# Reading an Interface: A Three-Helix Minibinder and a Streptomyces Cupin Domain

The target is a cupin domain from an unclassified Streptomyces.

Target sequence: MPVSQLGRRQGTPRPAYRGADTDATLSDQLELEHAGHPGTVDPGHALVRYTIPSDGRDVLPTIRAQFHRIRTGAETTPRLETGSSVYQVFEGSGEVTVGDFSWSVTRGDLFVVPSWTRLSIRSQASPSDSDSGALDLFQFSDAPILSKLNLFRAHTEESHA

Starting binder: MSKEELLKLAISISQFFDKIAKKVKNGGKLTREEKKEVAEQLAEQMKKDFGDDDEDANYIFEMFKYFFNFN

In silico complex, binder last:
């Protein structure tokens, strides 16, 4: 999974979380990658984690909130983490693999990833390289609870091709 | 947040995740009503834990609830 790139809460309590700010941050990450400067381990995958800027803690003591953008045709490397996540598809379509099961997903769909369950996400392919058909997902999880108990773990499988 | 309140939230969240995971295990998606019900229960628990004055919590939960109100 890509590391959080967002240290952009500019001392205002609300505007850093607005959808327009999230969209701009995700677009900027993908533009840097497109210009040959990838910022994440998964090409075409941008990620924002919502944190308190002064110390990097999650903005909620019990819930981690993250927003994903996966460019058309891109796929994330399989990843497991302790704790459970709920994902909501905001825009786009693609395929999600959770453990041994896969589904097609589209705007408005919701899926759950149980603790220590393999997850990968593939954005629907497009004949264009624009992010106009990107797959956008909102994720929230109980990761901060596990971190406070020193039980949070994560593993990203290595894809040697 | 007290340790007791944190534990209640963790149990509640884990129970909802387990319920939802069983629903989508075979490629099924939650119905609009089930998604709305889950979202409302989680939002209620978060409001109890953070109150109605925490603007960051309110923004995150409204973003989370967006599609449940318009799907």
């Amino acid at each position: 999974m890509p590391v959080s790139q967002l240290g952009r809460r500019q001392g205002t309590p609300r505007p850093a979380y607005r959808g327009a700010d999230t969209d701009a941050t995700l677009s900027d990450q993908l533009e840097l990658e497109h210009a040959g400067h990838p910022g994440t381990v998964d090409p075409g995958h941008a990620l924002v984690r919502y944190t308190i800027p002064s110390d990097g803690r999650d903005v909620l003591p019990t819930i981690r909130a993250q927003f994903h953008r996966i460019r058309t045709g891109a796929e994330t490397t399989p990843r497991l983490e302790t704790g459970s996540s709920v994902y909501q598809v905001f825009e786009g379509s693609g395929e999600v693999t959770v453990g041994d099961f896969s589904w097609s997903v589209t705007r408005g769909d919701l899926f759950v990833v149980p603790s220590w369950t393999r997850l990968s996400i593939r954005s629907q392919a497009s004949p264009s390289d624009s992010d106009s058909g990107a797959l956008d997902l909102f994720q929230f999880s109980d990761a901060p609870i596990l971190s406070k108990l020193n039980l949070f773990r994560a593993h990203t499988e290595e894809s040697h091709a | 947040m007290s340790k007791e309140e944190l534990l209640k939230l963790a149990i509640s969240i884990s129970q909802f995740f387990d319920k939802i995971a069983k629903k989508v295990k075979n490629g099924g998606k939650l119905t609009r009503e089930e998604k709305k019900e889950v979202a409302e229960q989680l939002a209620e628990q978060m409001k109890k834990d953070f109150g109605d004055d925490d603007e960051d919590a309110n923004y995150i939960f409204e973003m989370f609830k967006y599609f449940f109100n318009f799907n």

The structures and the verdicts on binding below are all computed predictions; none of them has been measured.

## 1. K25F

Binder Lys25 sits in the loop after the first helix and has no steady contact with the target. What happens when a large aromatic ring takes its place?

Predicted affinity decreases, so the starting design remains the running best. Phe25 finds no settled position in the model. A likely reason is that the swap gives up a charged, water-friendly side chain for a greasy one that gains no dependable partner.

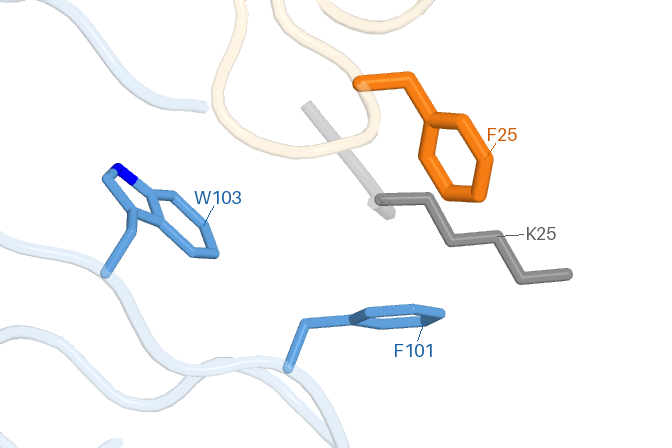
Close-up of K25F, with the old side chain in gray, the new one in orange, and target residues Phe101 and Trp103 in blue. These views use one predicted model apiece and draw its polar contacts as dashes; the text counts only contacts that most of the models share.

## 2. L9I

Leu9, on the binder's first helix, rests against target Thr62. Isoleucine has the same atoms in a different branching pattern. Does the shape matter here?

The swap is predicted to be neutral, and the running best stays as it is. Ile9 still rests against Thr62, probably because the two side chains are so alike in size and greasiness. Two contacts elsewhere disappear, Met46 with target Ile63 and a backbone hydrogen bond from Phe64 to target Gln88, yet the overall prediction hardly moves.

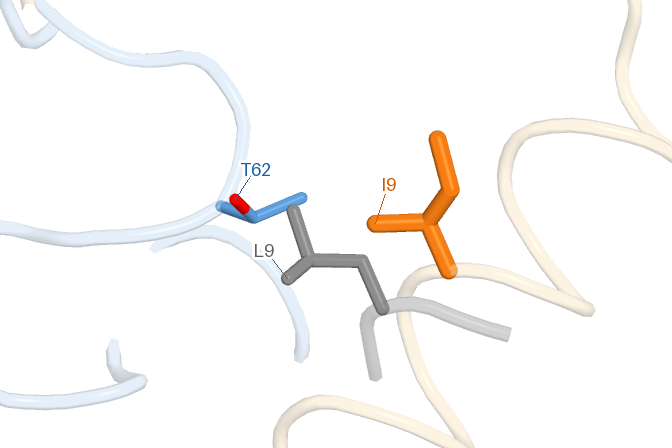
Close-up of L9I, with the old binder laid onto the new pose and target residue Thr62 drawn.

## 3. N26V/Y59Q

Now two swaps together. Asn26, in the loop after helix 1, only grazes target Phe101 and Trp103. Tyr59, on the third helix, lies against target Tyr17, and its side chain hydrogen-bonds to that residue's backbone. What do valine and glutamine do in their places?

This mutant is predicted to be deleterious and is not carried forward. Neither new side chain settles into a reliable position. Losing the contacts of Tyr59 may be part of the cost, but with both swaps made at once, the blame can't be divided.

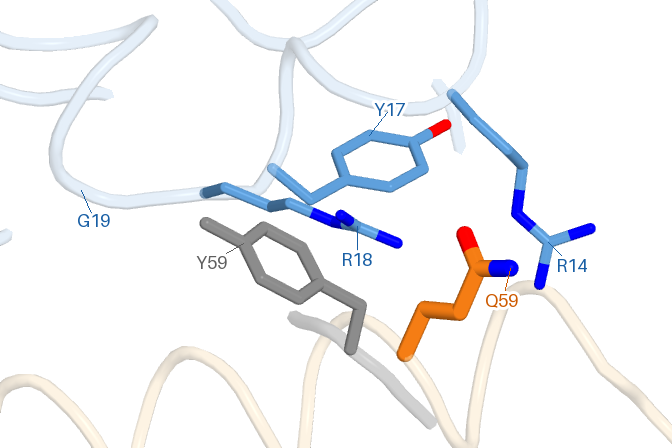
Close-up of Y59Q, with target residues Arg14, Tyr17, Arg18 and Gly19 drawn.

## 4. K3E/E62D

Lys3 is near the start of helix 1 and Glu62 is on helix 3; neither has a steady target contact. One swap reverses a charge, while the other keeps the charge and shortens the side chain. Can such quiet positions matter?

Predicted affinity increases, and this double mutant becomes the running best. Glu3 still touches nothing steadily, but Asp62 forms a salt bridge with target Arg14, and the binder's Glu55 now pairs with target Arg8. Extra attraction between opposite charges is a plausible reason, though the pair was tested only together.

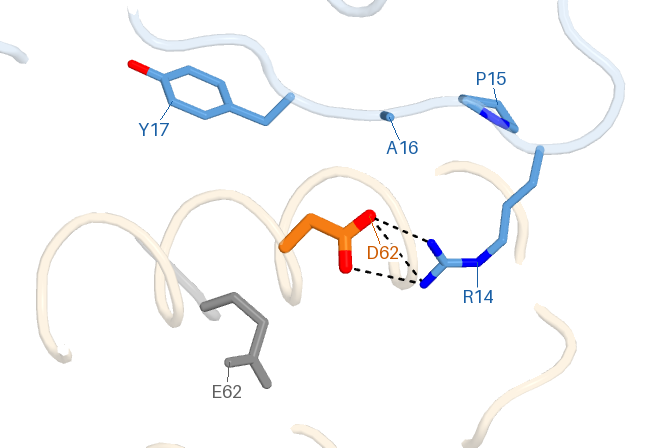
Close-up of E62D, with target residues Arg14, Pro15, Ala16 and Tyr17 drawn.

## 5. Y59D/F64Y

In the new running best, Tyr59 has only light contact with target Arg8, Pro15 and Tyr50. Phe64, also on helix 3, packs against target Phe138 and Phe140. What if the first becomes an acid and the second gains a hydroxyl group?

Predicted affinity decreases sharply, and the running best is kept. Neither Asp59 nor Tyr64 is placed with confidence. Is it the acid, the hydroxyl, or the combination? This mutant alone cannot say.

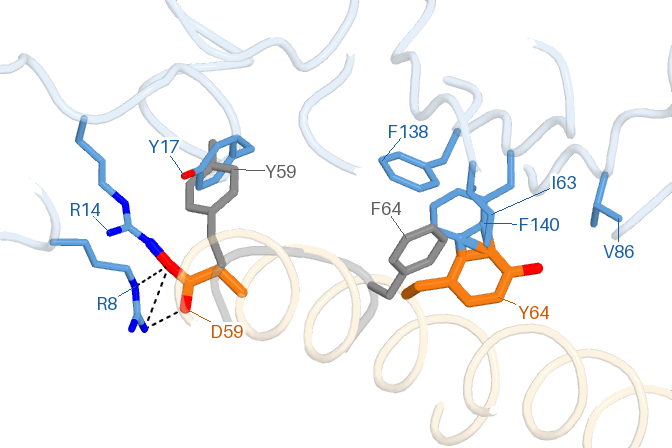
Close-up of Y59D and F64Y, with target residues Arg8, Arg14, Tyr17, Ile63, Val86, Phe138 and Phe140 drawn.

## 6. Y59D

So take the acid by itself. Phe64 stays, and Tyr59, with its light touches on Arg8, Pro15 and Tyr50, becomes aspartate. What does the model make of it?

Predicted affinity increases by a large margin, and Y59D joins the running best. Asp59 forms a salt bridge with target Arg14 and lies against target Tyr17. Nearer the middle of the interface, binder Gln45 gains a hydrogen bond to Thr62, while Glu55 and Asp56 let go of Arg8. A negative charge probably suits this arginine-bearing edge. The comparison also points to F64Y as the harmful addition in the previous mutant, perhaps because a hydroxyl sits poorly among phenylalanines.

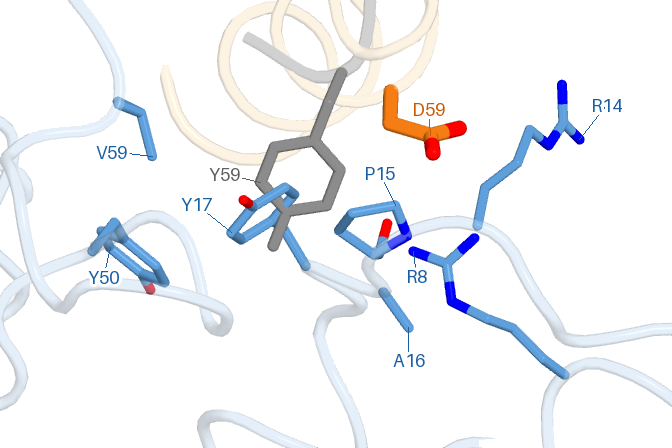
Close-up of Y59D, with target residues Arg8, Arg14, Pro15, Ala16, Tyr17, Tyr50 and Val59 drawn.

## 7. F50Y/F70R

Phe50, at the end of helix 2, packs on target Leu60. Phe70, in the tail, has no steady partner. Would a hydroxyl on one and a positive charge on the other help?

The mutant is predicted to be strongly deleterious, and the running best stands. Tyr50 touches Leu60 and Pro61 and even gains a hydrogen bond to Thr62, but the whole pose shifts and Gln45 loses its own bond to Thr62. Arg70 ends up near target Arg107, a meeting of like charges. Which swap does the damage remains open.

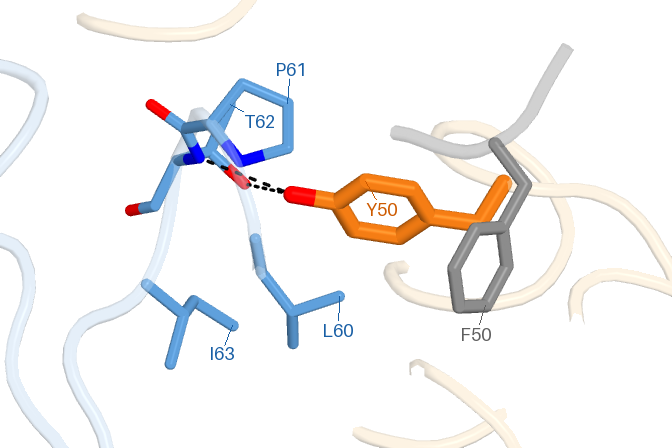
Close-up of F50Y, with target residues Leu60, Pro61, Thr62 and Ile63 drawn.

## 8. G28W/D49I

Gly28, in the loop between helices 1 and 2, brushes target Trp103, Leu110 and Phe111. Asp49, on helix 2, packs on Leu60, Pro61 and Thr62 and hydrogen-bonds to Thr62, including its backbone. What if both become large and greasy?

Predicted affinity falls steeply, and neither swap is kept. Both new side chains lack a settled position. Isoleucine cannot replace the hydrogen bonds of Asp49, which is one likely cost; the bulk of Trp28 may be another.

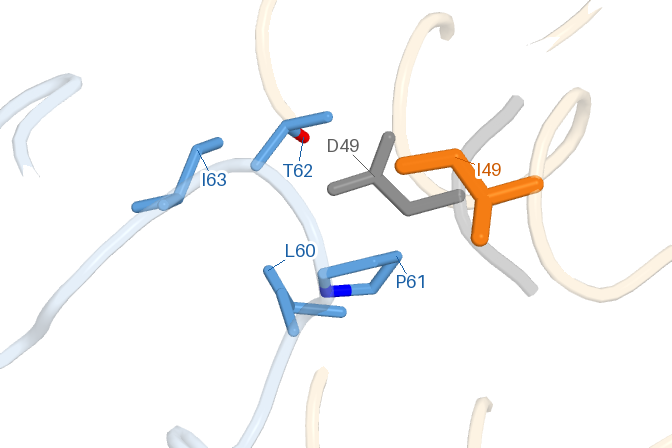
Close-up of D49I, with target residues Leu60, Pro61, Thr62 and Ile63 drawn.

## 9. F70R

Return to the tail. With Phe50 untouched, what does arginine do alone at position 70, where phenylalanine has no steady target contact?

It is predicted to be markedly deleterious, so Phe70 stays. Arg70 again lies close to target Arg107, and repulsion between the two positive charges is a reasonable explanation. The salt bridge between binder Asp59 and target Arg14 is also lost, as is the packing of Asp49 on Leu60.

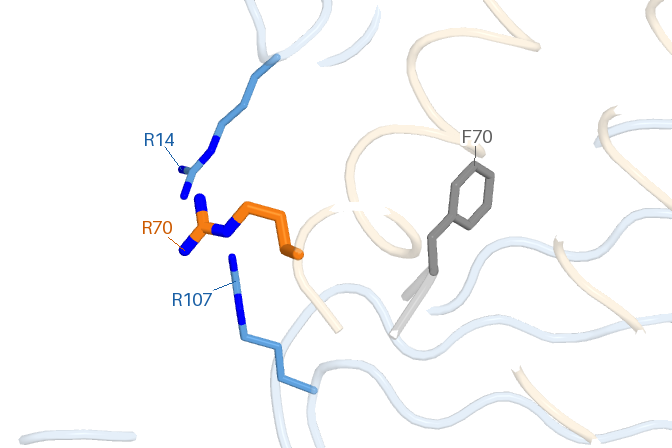
Close-up of F70R, with the old binder laid onto the new pose and target residues Arg14 and Arg107 drawn.

## 10. M1W/D49V

Met1, at the very start of the binder, skims target Pro61 and Lys148. Asp49 still holds Thr62 through hydrogen bonds. What follows when tryptophan and valine replace them?

Predicted affinity drops by a wide margin, and the running best is unchanged. Trp1 makes no steady contact, and Val49 keeps only Pro61. Valine has no polar group with which to hold Thr62, a probable part of the loss, although the share due to Trp1 is unknown.

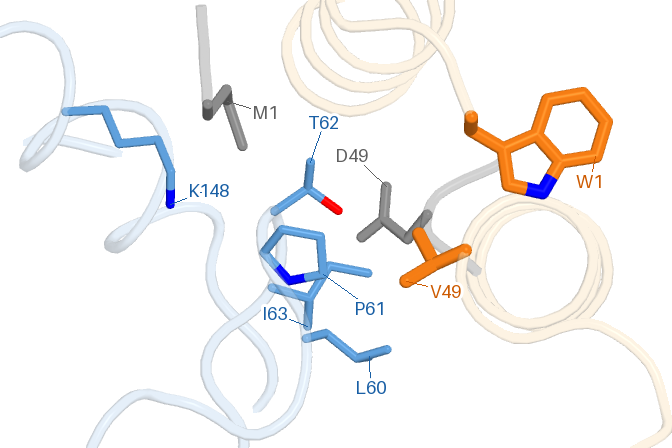
Close-up of D49V and M1W, with target residues Leu60, Pro61, Thr62, Ile63 and Lys148 drawn.

## 11. E40D

Glu40 is on helix 2 and has no steady target contact. Aspartate keeps the charge on a shorter side chain. Should the interface notice?

Predicted affinity decreases, and Glu40 is retained. Asp40 touches nothing steadily either. Elsewhere, binder Asp59 trades target Arg14 for Arg8, and Phe67 loses a backbone hydrogen bond to Gln88. These contacts don't clearly explain why the swap hurts.

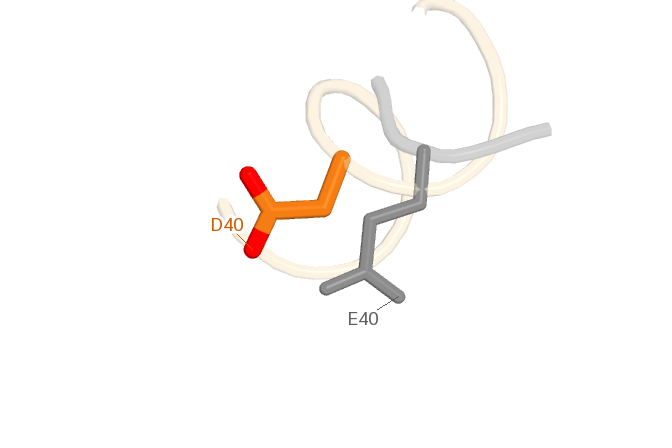
Close-up of E40D, with no target residue near enough to be drawn.

## 12. D49L/I60V

Asp49 has its hydrogen bonds to Thr62, and Ile60, on helix 3, packs on target Val59 and Leu60. Can leucine serve at the first position while a slightly smaller valine serves at the second?

The mutant is predicted to be deleterious, and the running best remains. Leu49 touches only Pro61, and Val60 keeps Leu60 but not Val59. Losing the polar hold on Thr62 fits the result, as does the thinner packing at position 60; the two effects are not separated.

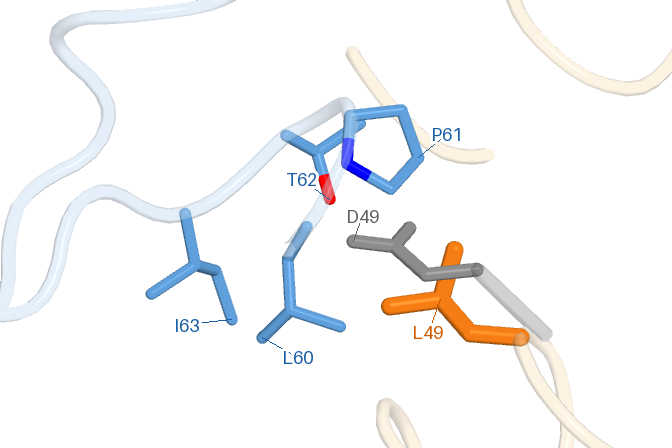
Close-up of D49L, with target residues Leu60, Pro61, Thr62 and Ile63 drawn.

## 13. F50Y

What does tyrosine do at position 50 when Phe70 is left alone? The phenylalanine there packs on target Leu60.

Predicted affinity decreases greatly, and Phe50 is kept. Tyr50 contacts Leu60 and Pro61, so local packing is not lost. But the binder's Lys29 loses its hydrogen bond to the backbone of Ser104, and Leu30 loses its backbone bond to Leu110. An extra polar group on a greasy patch may be unwelcome, though the contacts don't show how it would disturb that distant loop.

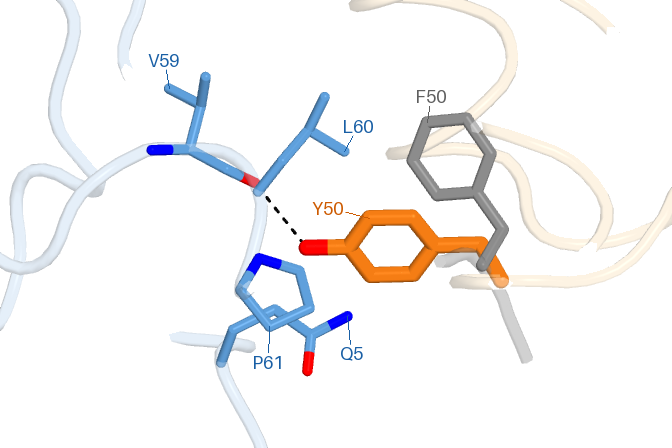
Close-up of F50Y, with target residues Gln5, Val59, Leu60 and Pro61 drawn.

## 14. D49S/I60A

Serine is small and polar, unlike the greasy residues tried at position 49. Can it do the work of Asp49 at Thr62, while alanine replaces Ile60 beside Val59 and Leu60?

Predicted affinity decreases strongly, and neither swap is adopted. Ser49 reaches only Pro61, and the hydrogen bonds to Thr62 are gone. Ala60 touches Val59 but no longer Leu60. Serine is shorter and uncharged, and alanine offers less surface, so both swaps may contribute.

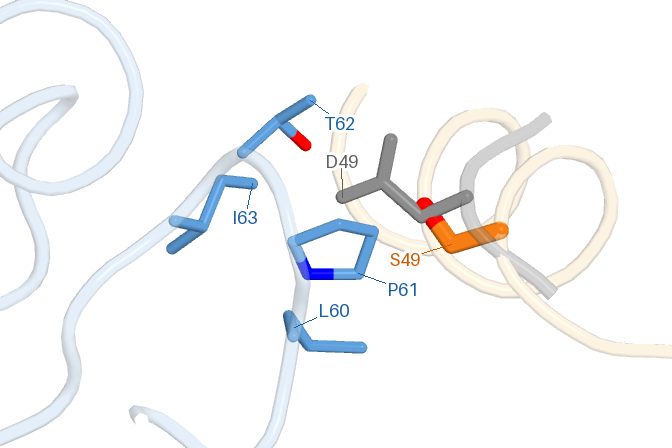
Close-up of D49S, with target residues Leu60, Pro61, Thr62 and Ile63 drawn.

## 15. F17Y/I20K

Two helix 1 positions come next. Phe17 packs on target Ser84, Ser85, Phe140, Ser141 and Asp142, and Ile20 packs on Val86 and Val112. What happens with a hydroxyl at one and a positive charge at the other?

Predicted affinity increases, and the double mutant becomes the running best. Tyr17 now packs on Ser84, Val86, Val112 and Phe140, while Lys20 barely meets Val112. Tyrosine, part aromatic and part polar, may suit a surface that mixes serine with greasy residues. How much Lys20 adds is unclear.

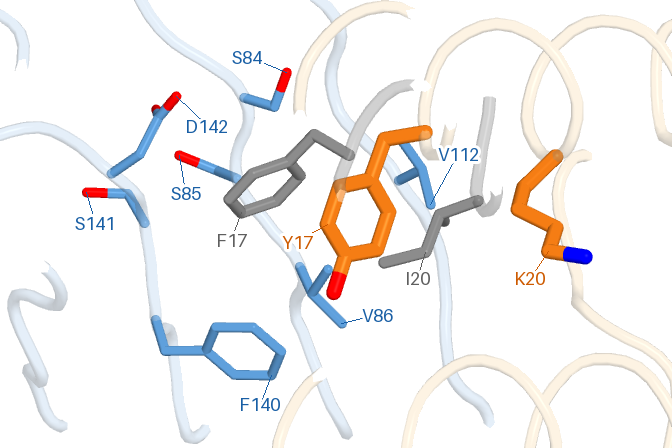
Close-up of F17Y and I20K, with target residues Ser84, Ser85, Val86, Val112, Phe140, Ser141 and Asp142 drawn.

## 16. K25M/F67T

Lys25 still has no steady partner, whereas binder Phe67, on helix 3, packs on target Tyr50, Phe67, Phe90 and Phe138. What if methionine takes the first place and threonine the second?

Predicted affinity decreases, and the running best holds. Met25 does gain packing on target Phe101, but Thr67 only grazes Gln88 and Phe138. Giving up an aromatic ring amid so many others is the likelier cost, though the swaps were not tried apart.

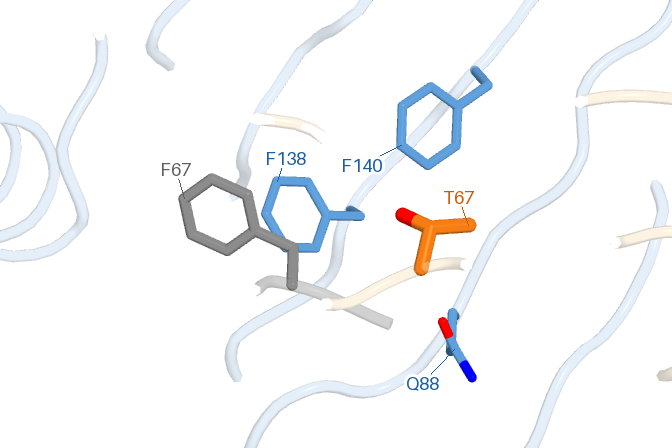
Close-up of F67T, with the old binder laid onto the new pose and target residues Gln88, Phe138 and Phe140 drawn.

## 17. Y17F

With Lys20 in place, is the hydroxyl of Tyr17 needed? Tyr17 packs on target Ser84, Val86, Val112 and Phe140; this swap restores phenylalanine.

It is predicted to be highly deleterious, so Tyr17 stays. Phe17 keeps Ser84 and Val86 but loses Val112 and Phe140. Since the ring remains, the hydroxyl seems to matter in this setting, perhaps by suiting the polar part of the surface.

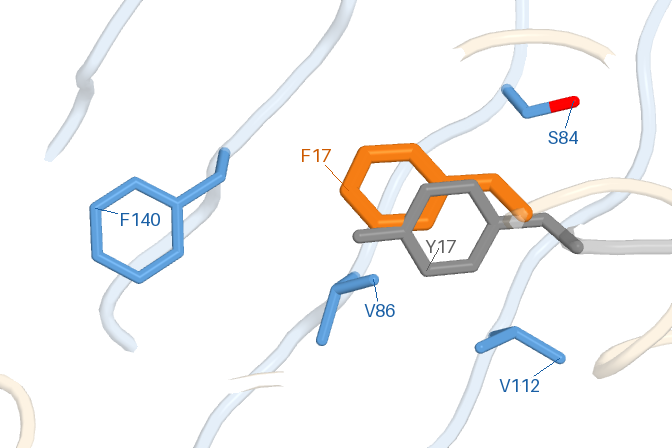
Close-up of Y17F, with target residues Ser84, Val86, Val112 and Phe140 drawn.

## What this target wants from a binder

The overall best is the running best from K3E/E62D, Y59D and F17Y/I20K combined, with a predicted affinity far above that of the starting design.

Final binder: MSEEELLKLAISISQFYDKKAKKVKNGGKLTREEKKEVAEQLAEQMKKDFGDDDEDANDIFDMFKYFFNFN

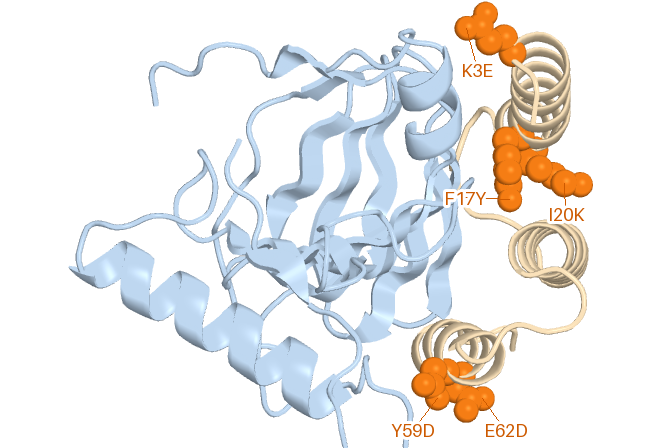
The whole final complex, with the target in pale blue, the binder in pale orange, and the side chains that differ from the start as orange spheres.

The predictions favor a greasy, aromatic core on helix 3. Phe64 and Phe67 meet target residues such as Phe138 and Phe90, and the mutants carrying F64Y or F67T lose ground. Phe50 is best left without a hydroxyl. Ile60 probably benefits from its full size, although its smaller replacements were tried only alongside changes at Asp49.

Position 17 asks for something different: an aromatic ring with a hydroxyl, at least when Lys20 is beside it. At position 49 the predictions favor aspartate, which hydrogen-bonds to Thr62. Isoleucine, valine, leucine and serine all come out lower, though always with a second swap.

Near target Arg8 and Arg14, negative charge is favored, most clearly as Asp59. Asp62 may help too, but it arrived with Glu3. Positive charge in the tail near Arg107 is best avoided. In the loop after helix 1, Lys29 pairs with target Asp109 and Leu30 packs on Leu110; neither was varied, so their importance is only inferred.

Finally, a residue without a target contact is not automatically free to change. Replacing Glu40, or Lys25 with phenylalanine, lowers predicted affinity without a contact that fully explains it.